The target is the ascorbate-specific PTS system EIIA component from unclassified Bacillota.

Target sequence: MLLNEMLSKNHIQVNVEAKDWEKAIDLGGEILLKEKLIELSYIEAVKKTKREIGPYIVIAPGIALSHARPENGVNKTSMSLIQLKNPVKFGHEENDPVKLIFTLATTDNKSHLESLRQLMGVMTESSDMDILFTTKDVDKIVEVINKHS

Starting nanobody, numbered sequentially like the target: QVQLVESGGGLVQAGGSLRLSCAASRRTSGTNVMAWFRQAPGKEREFVAKILWSLGSTTYGDSVKGRFTISRDKGKNTVYLQMDSLKPEDTAVYYCAAGGLFGSSRKPEGYDYWGQGTQVTVSS

Predicted starting complex, target first:
């Protein structure tokens, strides 16, 4: 499944307000929940795991990948992206604060690994990442996503 | 090939201030994170500070928190280290480093590009 098929324009929001990490995870997950691509239990599983073992989802400076196991409530492989108005602390000693939150829901390990590979491709280009971190124009993000699909 | 050139080192009395600069020759995926490290004689290279180029968010080593400030000027492609309330223990060669989003950390191994270093000496 191509990156631009998982992460369509209607799954991308910019300049999003969230006061804390719990709200940020909720807002990213609600984009998929509203389309019944995931269950509420999936969002709750991400938050529960972060509380128990720490901020595992903060994978790089400024970037979180909100994800849990498929059995926690994935109905269809899908992705959302929110860019926060103000970065939020998740408690990660190296990578805080977080500005970009990808929510990734996959039905199996193969889809999971393929999705990660495609996201890594986006993150190897500094000008593309500057766009993702700073633009207020969703169409520019869509262009970056299409470039790496 | 990214080249990093430090400047601004020198001799300063305890309690004084000094500003280091690091100019990068270009922007690449290997310069998304910029950092300062330092190495005192007979000691291992110590993390001082890092900055995420795009957002300007910063992280500091415990020994310098509250005294040192890392910043950048996107227009000049330059990272700065403002060092205030300097102590003799701050005496070291200061190195500018650059790396990608993945692998960049408080450890030197996470950085792909290094400057030649600039000596800072704090006299008592």
């Amino acid at each position: 499944m191509l990156l631009n098929e998982m992460l369509s324009k209607n799954h991308i929001q910019v300049n999003v307000e969230a006061k804390d990490w719990e709200k940020a995870i909720d807002l990213g997950g609600e984009i998929l929940l509203k389309e019944k691509l995931i269950e509420l239990s999936y969002i709750e599983a991400v938050k529960k795991t972060k509380r128990e073992i720490g901020p595992y989802i903060v994978i790089a400076p400024g970037i979180a990948l909100s994800h849990a196991r498929p059995e926690n409530g994935v109905n269809k492989t899908s992705m959302s992206l929110i860019q926060l108005k103000n970065p939020v602390k998740f408690g990660h000693e190296e990578n805080d604060p977080v500005k970009l939150i990808f929510t990734l829901a996959t039905t199996d390990n193969k889809s999971h690994l393929e999705s990660l590979r495609q996201l890594m491709g986006v993150m190897t280009e500094s000008s593309d990442m500057d766009i993702l971190f700073t633009t207020k124009d969703v169409d520019k993000i869509v262009e970056v996503i299409n470039k790496h699909s | 090939q990214v080249q990093l050139v430090e400047s601004g080192g020198g001799l300063v009395q305890a309690g004084g201030s000094l500003r280091l600069s690091c100019a990068a020759s270009r922007r690449t995926s290997g310069t998304n994170v910029m950092a300062w490290f330092r190495q005192a004689p007979g000691k291992e290279r110590e993390f001082v500070a890092k900055i995420l180029w795009s957002l300007g968010s910063t992280t500091y080593g415990d020994s310098v928190k509250g005294r040192f400030t890392i910043s950048r000027d996107k227009g000049k492609n330059t990272v700065y280290l403002q060092m205030d309330s300097l102590k003799p223990e701050d005496t070291a060669v200061y190195y500018c480093a650059a790396g990608g989003l993945f692998g960049s950390s408080r450890k030197p191994e996470g950085y792909d590009y290094w400057g030649q270093g600039t000596q800072v000496t704090v006299s008592s």

All structures and binding effects here are computed rather than measured, and may be mistaken.

## Mutant 1

Is the predicted effect on affinity of mutating the binder's threonine 28 to leucine and asparagine 32 to arginine, both in CDR1, positive, negative or null?

Result: Negative. Neither version settles reliably on the target, so contacts cannot explain the decline. The starting design remains the current lead.

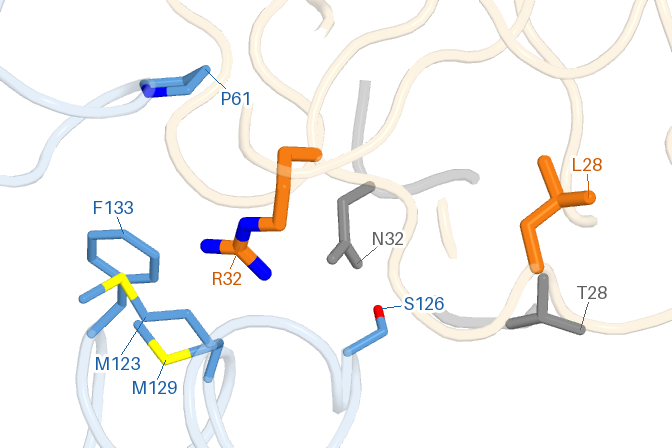
Threonine 28 to leucine and asparagine 32 to arginine, with old side chains gray, new ones orange and target residues, including Met123 and Ser126, blue. The close-ups each come from a single predicted structure, whose polar contacts are dashed; the text goes by what most predictions agree on, which may be fewer bonds.

## Mutant 2

Would arginine 106 to valine, in CDR3, hurt the binder's modelled grip?

Result: Yes, it would weaken it. A positive charge is removed, but both placements are too uncertain to show why that might matter. The mutation is dropped.

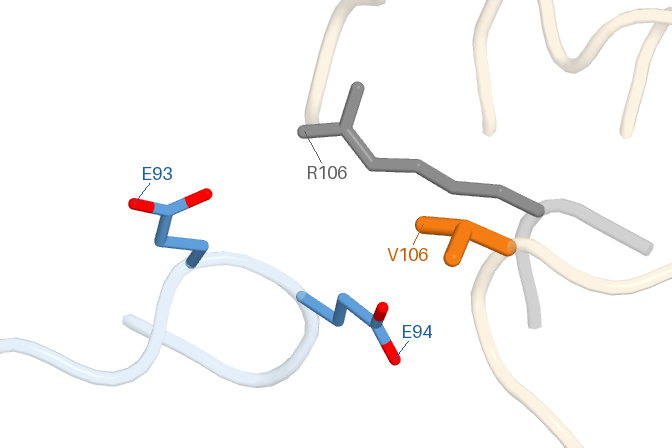
Arginine 106 to valine, with target Glu93 and Glu94.

## Mutant 3

Should we expect phenylalanine 102 to leucine, in CDR3, to boost binding?

Result: Yes, a boost is predicted. A credible binding mode now appears, with Leu102 against the target's helical Met120 and Met123. These greasy side chains may accommodate leucine better than a rigid ring. This becomes the current lead.

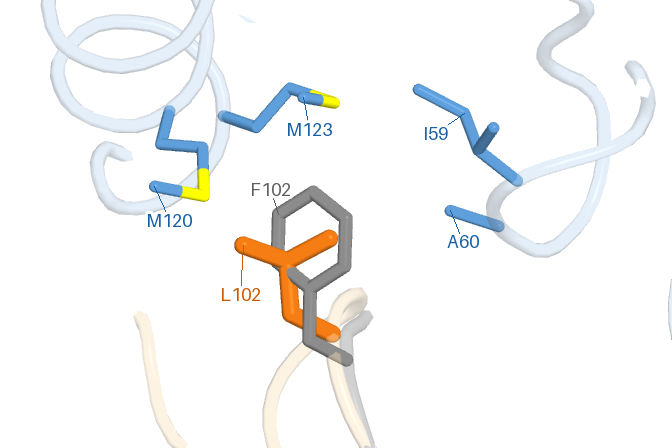
Phenylalanine 102 to leucine, with target Met120 and Met123.

## Mutant 4

With serine 29 to aspartate in CDR1 and serine 54 to leucine in CDR2, does the binder still hold on as well?

Result: No, its predicted hold is far weaker. Ser29 hydrogen-bonded to the backbone of target Thr124, while Ser54 bonded to target Asp130 and touched Phe133. The mutant has no dependable placement. Neither replacement has serine's hydroxyl, but their effects cannot be separated, and both are discarded.

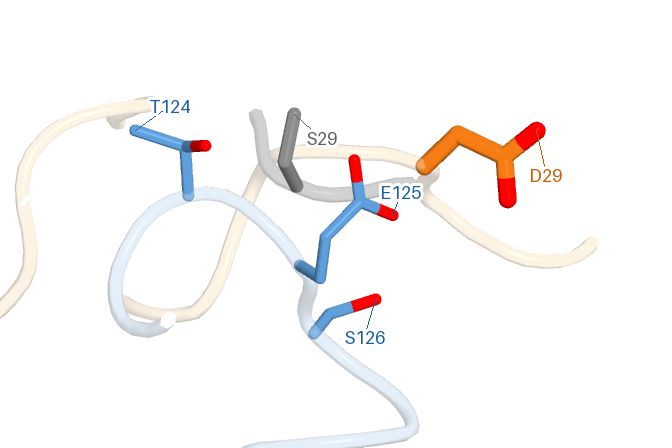
Serine 29 to aspartate, laid onto the earlier design's pose, with target Thr124, Glu125 and Ser126.

## Mutant 5

Is the computed effect of leucine 101 to glycine, in CDR3, positive, negative or null?

Result: Strongly negative. Leu101 rests against target Pro61 and Met129, and with glycine no clear binding mode survives. Removing the side chain probably leaves a hydrophobic patch uncovered. Leucine stays.

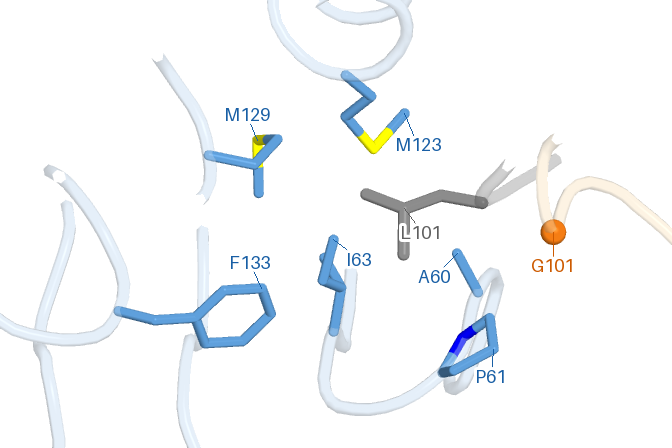
Leucine 101 to glycine, with target Pro61 and Met129.

## Mutant 6

Would leucine 101 to proline hurt the binder's grip?

Result: Yes, predicted binding falls sharply, and the placement becomes uncertain. Proline is nonpolar, but its short ring may fail to span target Pro61 and Met129, and it constrains the backbone. The current lead stands.

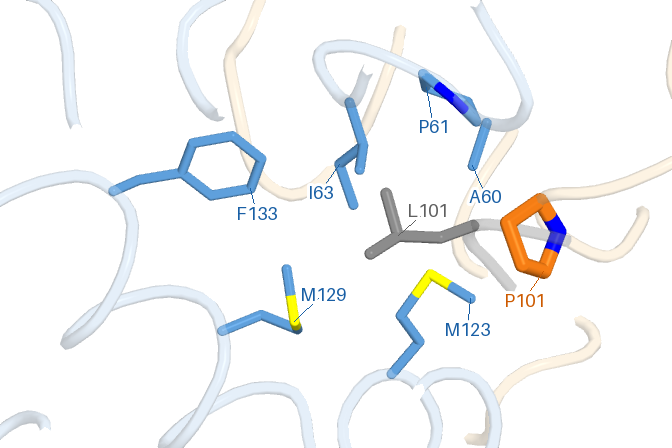
Leucine 101 to proline, with target Pro61 and Met129.

## Mutant 7

Should we expect leucine 101 to lysine to boost binding?

Result: No, expect a steep decline, again without a reliable placement. Lysine has length but brings charge to a greasy surface. Together, the three replacements suggest a need for both bulk and hydrophobicity, so Leu101 remains.

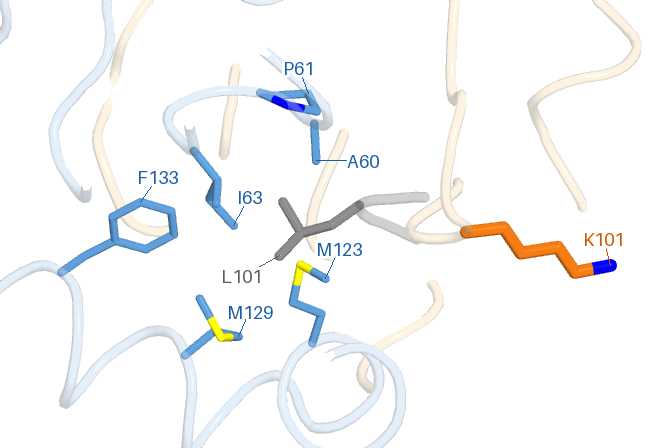
Leucine 101 to lysine, laid onto the earlier design's pose, with target Pro61 and Met129.

## Mutant 8

With leucine 55 to isoleucine, in CDR2, does the binder still hold on as well?

Result: Yes, and it is predicted to hold even better. Both isomers touch target Lys99 and Phe133, so the contacts alone do not explain the gain. Branching nearer the backbone may fit more snugly. Ile55 joins the current lead.

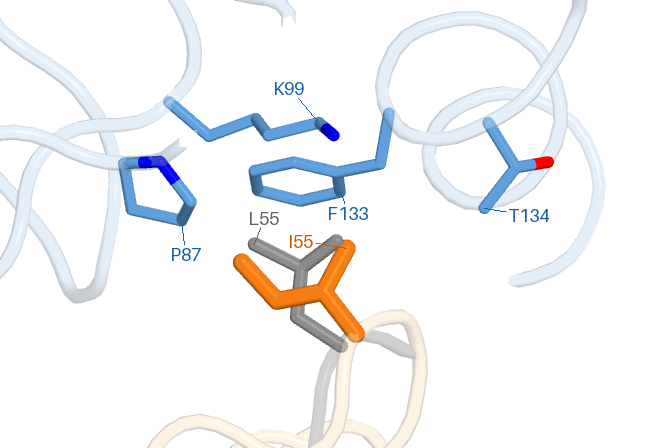
Leucine 55 to isoleucine, with target Lys99 and Phe133.

## Mutant 9

Is the predicted effect of serine 105 to leucine, in CDR3, positive, negative or null?

Result: Positive. Serine only grazed target Glu94, whereas leucine lies against Pro61, plausibly burying more of that nonpolar ring. CDR1 also gains hydrogen bonds, from Ser29 to target Glu125 and from the Gly30 and Thr31 backbones to target Ser126. Leu105 is carried forward.

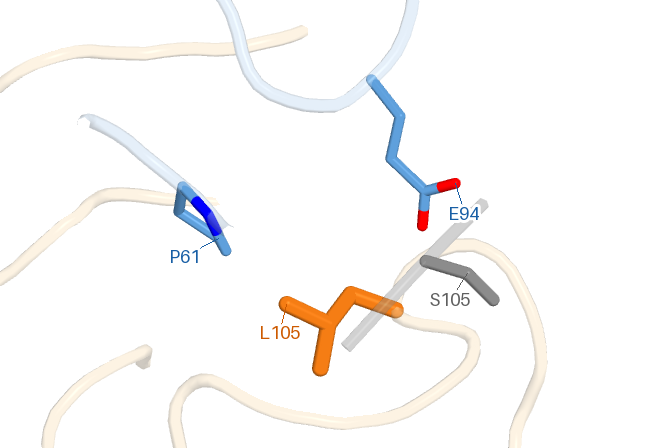
Serine 105 to leucine, with target Pro61 and Glu94.

## Mutant 10

Would serine 104 to histidine plus arginine 106 to tyrosine, both in CDR3, hurt the binder's grip?

Result: Yes, weaker binding is predicted. Position 104 makes no lasting contact either way. Tyr106 still touches target Glu94 but lacks arginine's complementary charge, and binder Ser54 loses its hydrogen bond to target Asp130. Either mutation could be responsible, and neither is kept.

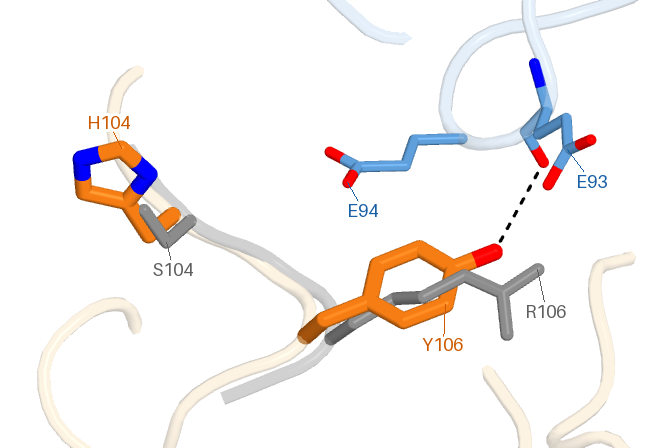
Serine 104 to histidine and arginine 106 to tyrosine, with target Glu93 and Glu94.

## Mutant 11

Should we expect isoleucine 55 to alanine to boost binding?

Result: No, expect a large decline. The binder no longer docks consistently, probably because a lone methyl group cannot replace isoleucine against target Lys99 and Phe133. Ile55 stays.

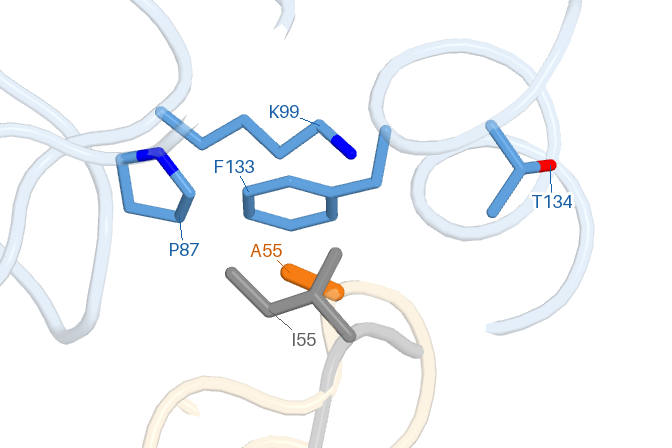
Isoleucine 55 to alanine, with target Lys99 and Phe133.

## Mutant 12

With asparagine 32 to aspartate in CDR1 and aspartate 112 to lysine in CDR3, does the binder still hold on as well?

Result: Yes, and better still in the prediction. Asp32 keeps asparagine's hydrogen bond to the side chain of target Ser126 but loses the one to its backbone. Binder Thr31 also loses its bond to Ser126, while Ser29 bonds to the target's Thr124 backbone and Ser54 nestles against Asp130. Position 112 has no steady target contact in either form. These exchanges do not clearly explain the gain or credit either mutation, and both enter the current lead.

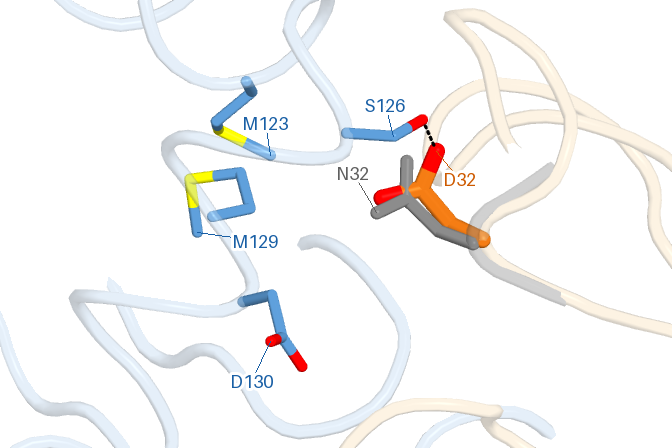
Asparagine 32 to aspartate, with target Ser126 and Met129.

## Mutant 13

Is the computed effect of arginine 106 to asparagine positive, negative or null?

Result: Negative. Asparagine still touches target Glu94 but cannot form the salt bridge arginine now makes. Every mutant replacing Arg106 has removed its charge and fared worse, suggesting that the charge helps. Arginine is retained.

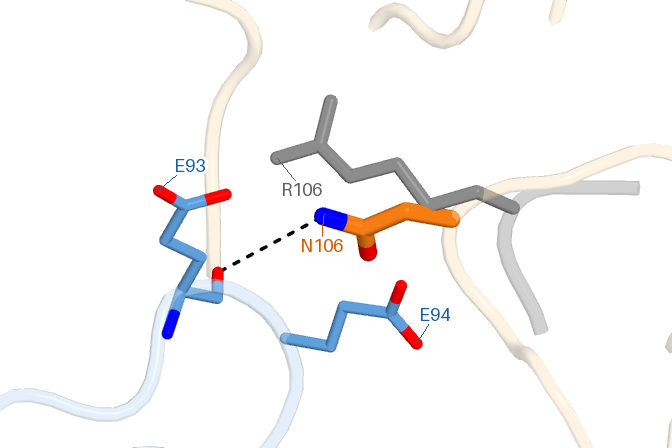
Arginine 106 to asparagine, with target Glu93 and Glu94.

## Mutant 14

Would isoleucine 55 to phenylalanine hurt the binder's grip?

Result: Yes, predicted binding weakens greatly. The ring keeps the contacts with target Lys99 and Phe133 and also reaches Gly62 and Pro87, yet wider contact may mean crowding. With alanine failing too, the site seems to suit a medium-sized side chain. The current lead stands.

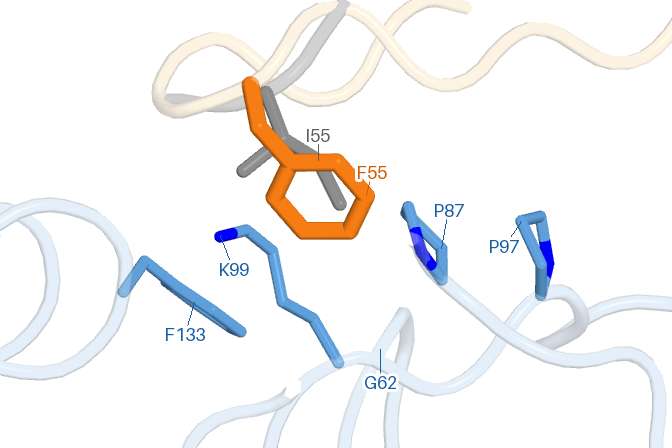
Isoleucine 55 to phenylalanine, with target Gly62, Pro87, Lys99 and Phe133.

## Mutant 15

Should we expect leucine 52 to phenylalanine, in CDR2, to boost binding?

Result: No, expect a marked decline. Both residues touch target Pro61 and Phe133. Binder Thr31 regains its backbone bond to target Ser126 and binder Lys50 forms a salt bridge with Glu94, while Ser54 loses its close fit against Asp130. The contacts hardly explain so large a drop, though the ring may push CDR2 out of position. Leu52 stays.

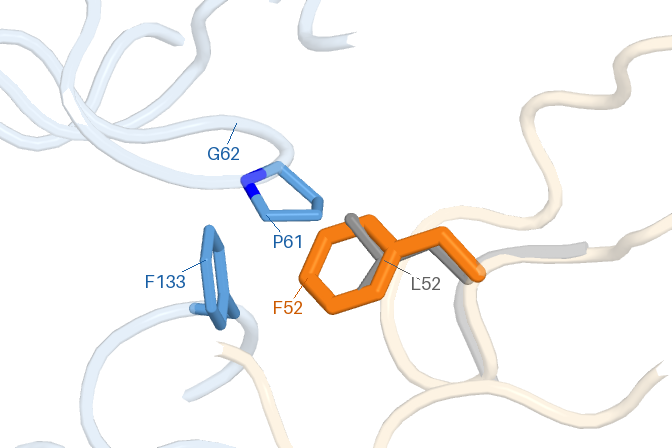
Leucine 52 to phenylalanine, with target Pro61 and Phe133.

## Mutant 16

With serine 54 to arginine, does the binder still hold on as well?

Result: No, its modelled hold is much weaker, and its placement becomes unreliable. Arginine could in principle pair with target Asp130, but serine already hydrogen-bonds there, tucked beside Phe133. Since the mutant containing Leu54 also failed, space is probably tight. Serine is kept.

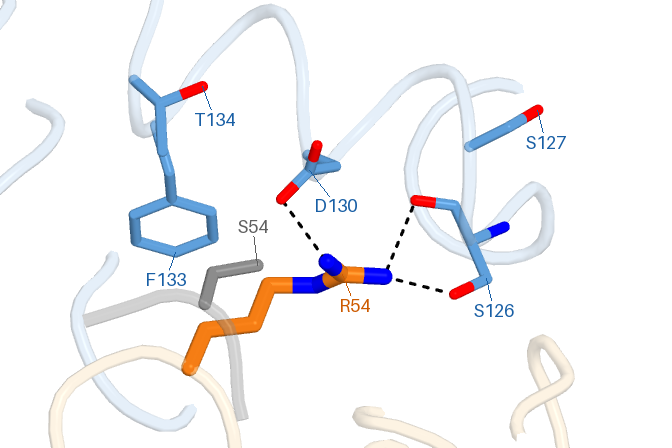
Serine 54 to arginine, with target Asp130 and Phe133.

## What this target wants

The best design is mutant 12, carrying Asp32, Ile55, Leu102, Leu105 and Lys112. It has a well-defined modelled interface and is predicted to bind far better than the start.

Final sequence: QVQLVESGGGLVQAGGSLRLSCAASRRTSGTDVMAWFRQAPGKEREFVAKILWSIGSTTYGDSVKGRFTISRDKGKNTVYLQMDSLKPEDTAVYYCAAGGLLGSLRKPEGYKYWGQGTQVTVSS

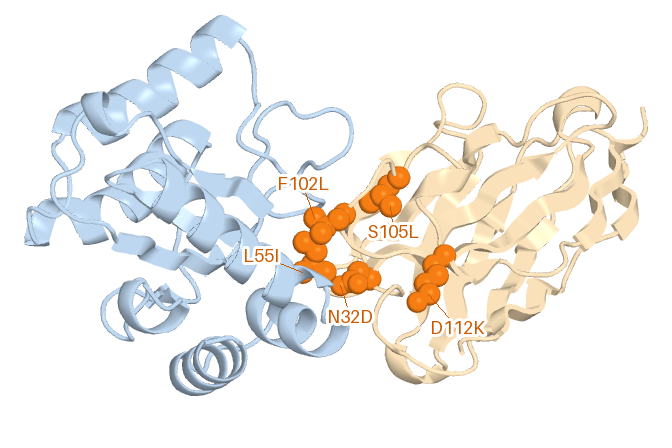
The final complex, with the target pale blue, the binder pale orange and side chains that differ from the start as orange spheres.

The predictions favor medium-sized, branched hydrophobic side chains at the core. Binder Leu52, Leu101 and Leu105 gather around target Pro61, with Leu52 also reaching Phe133 and Leu101 reaching Met129. Leu102 covers target Met120 and Met123, and Ile55 meets Lys99 and Phe133.

Around that core, they favor a small hydrogen-bonding residue at binder position 54 for target Asp130, and a positive charge at 106 for Glu94. CDR1 supplies hydrogen bonds to target Thr124, Glu125 and Ser126, and framework Lys74 forms a salt bridge with Asp130, although no mutation isolates these contributions.

They disfavor phenylalanine at binder positions 52, 55 and 102, shrinking 55 or 101, adding charge at 101, enlarging 54 and neutralizing 106.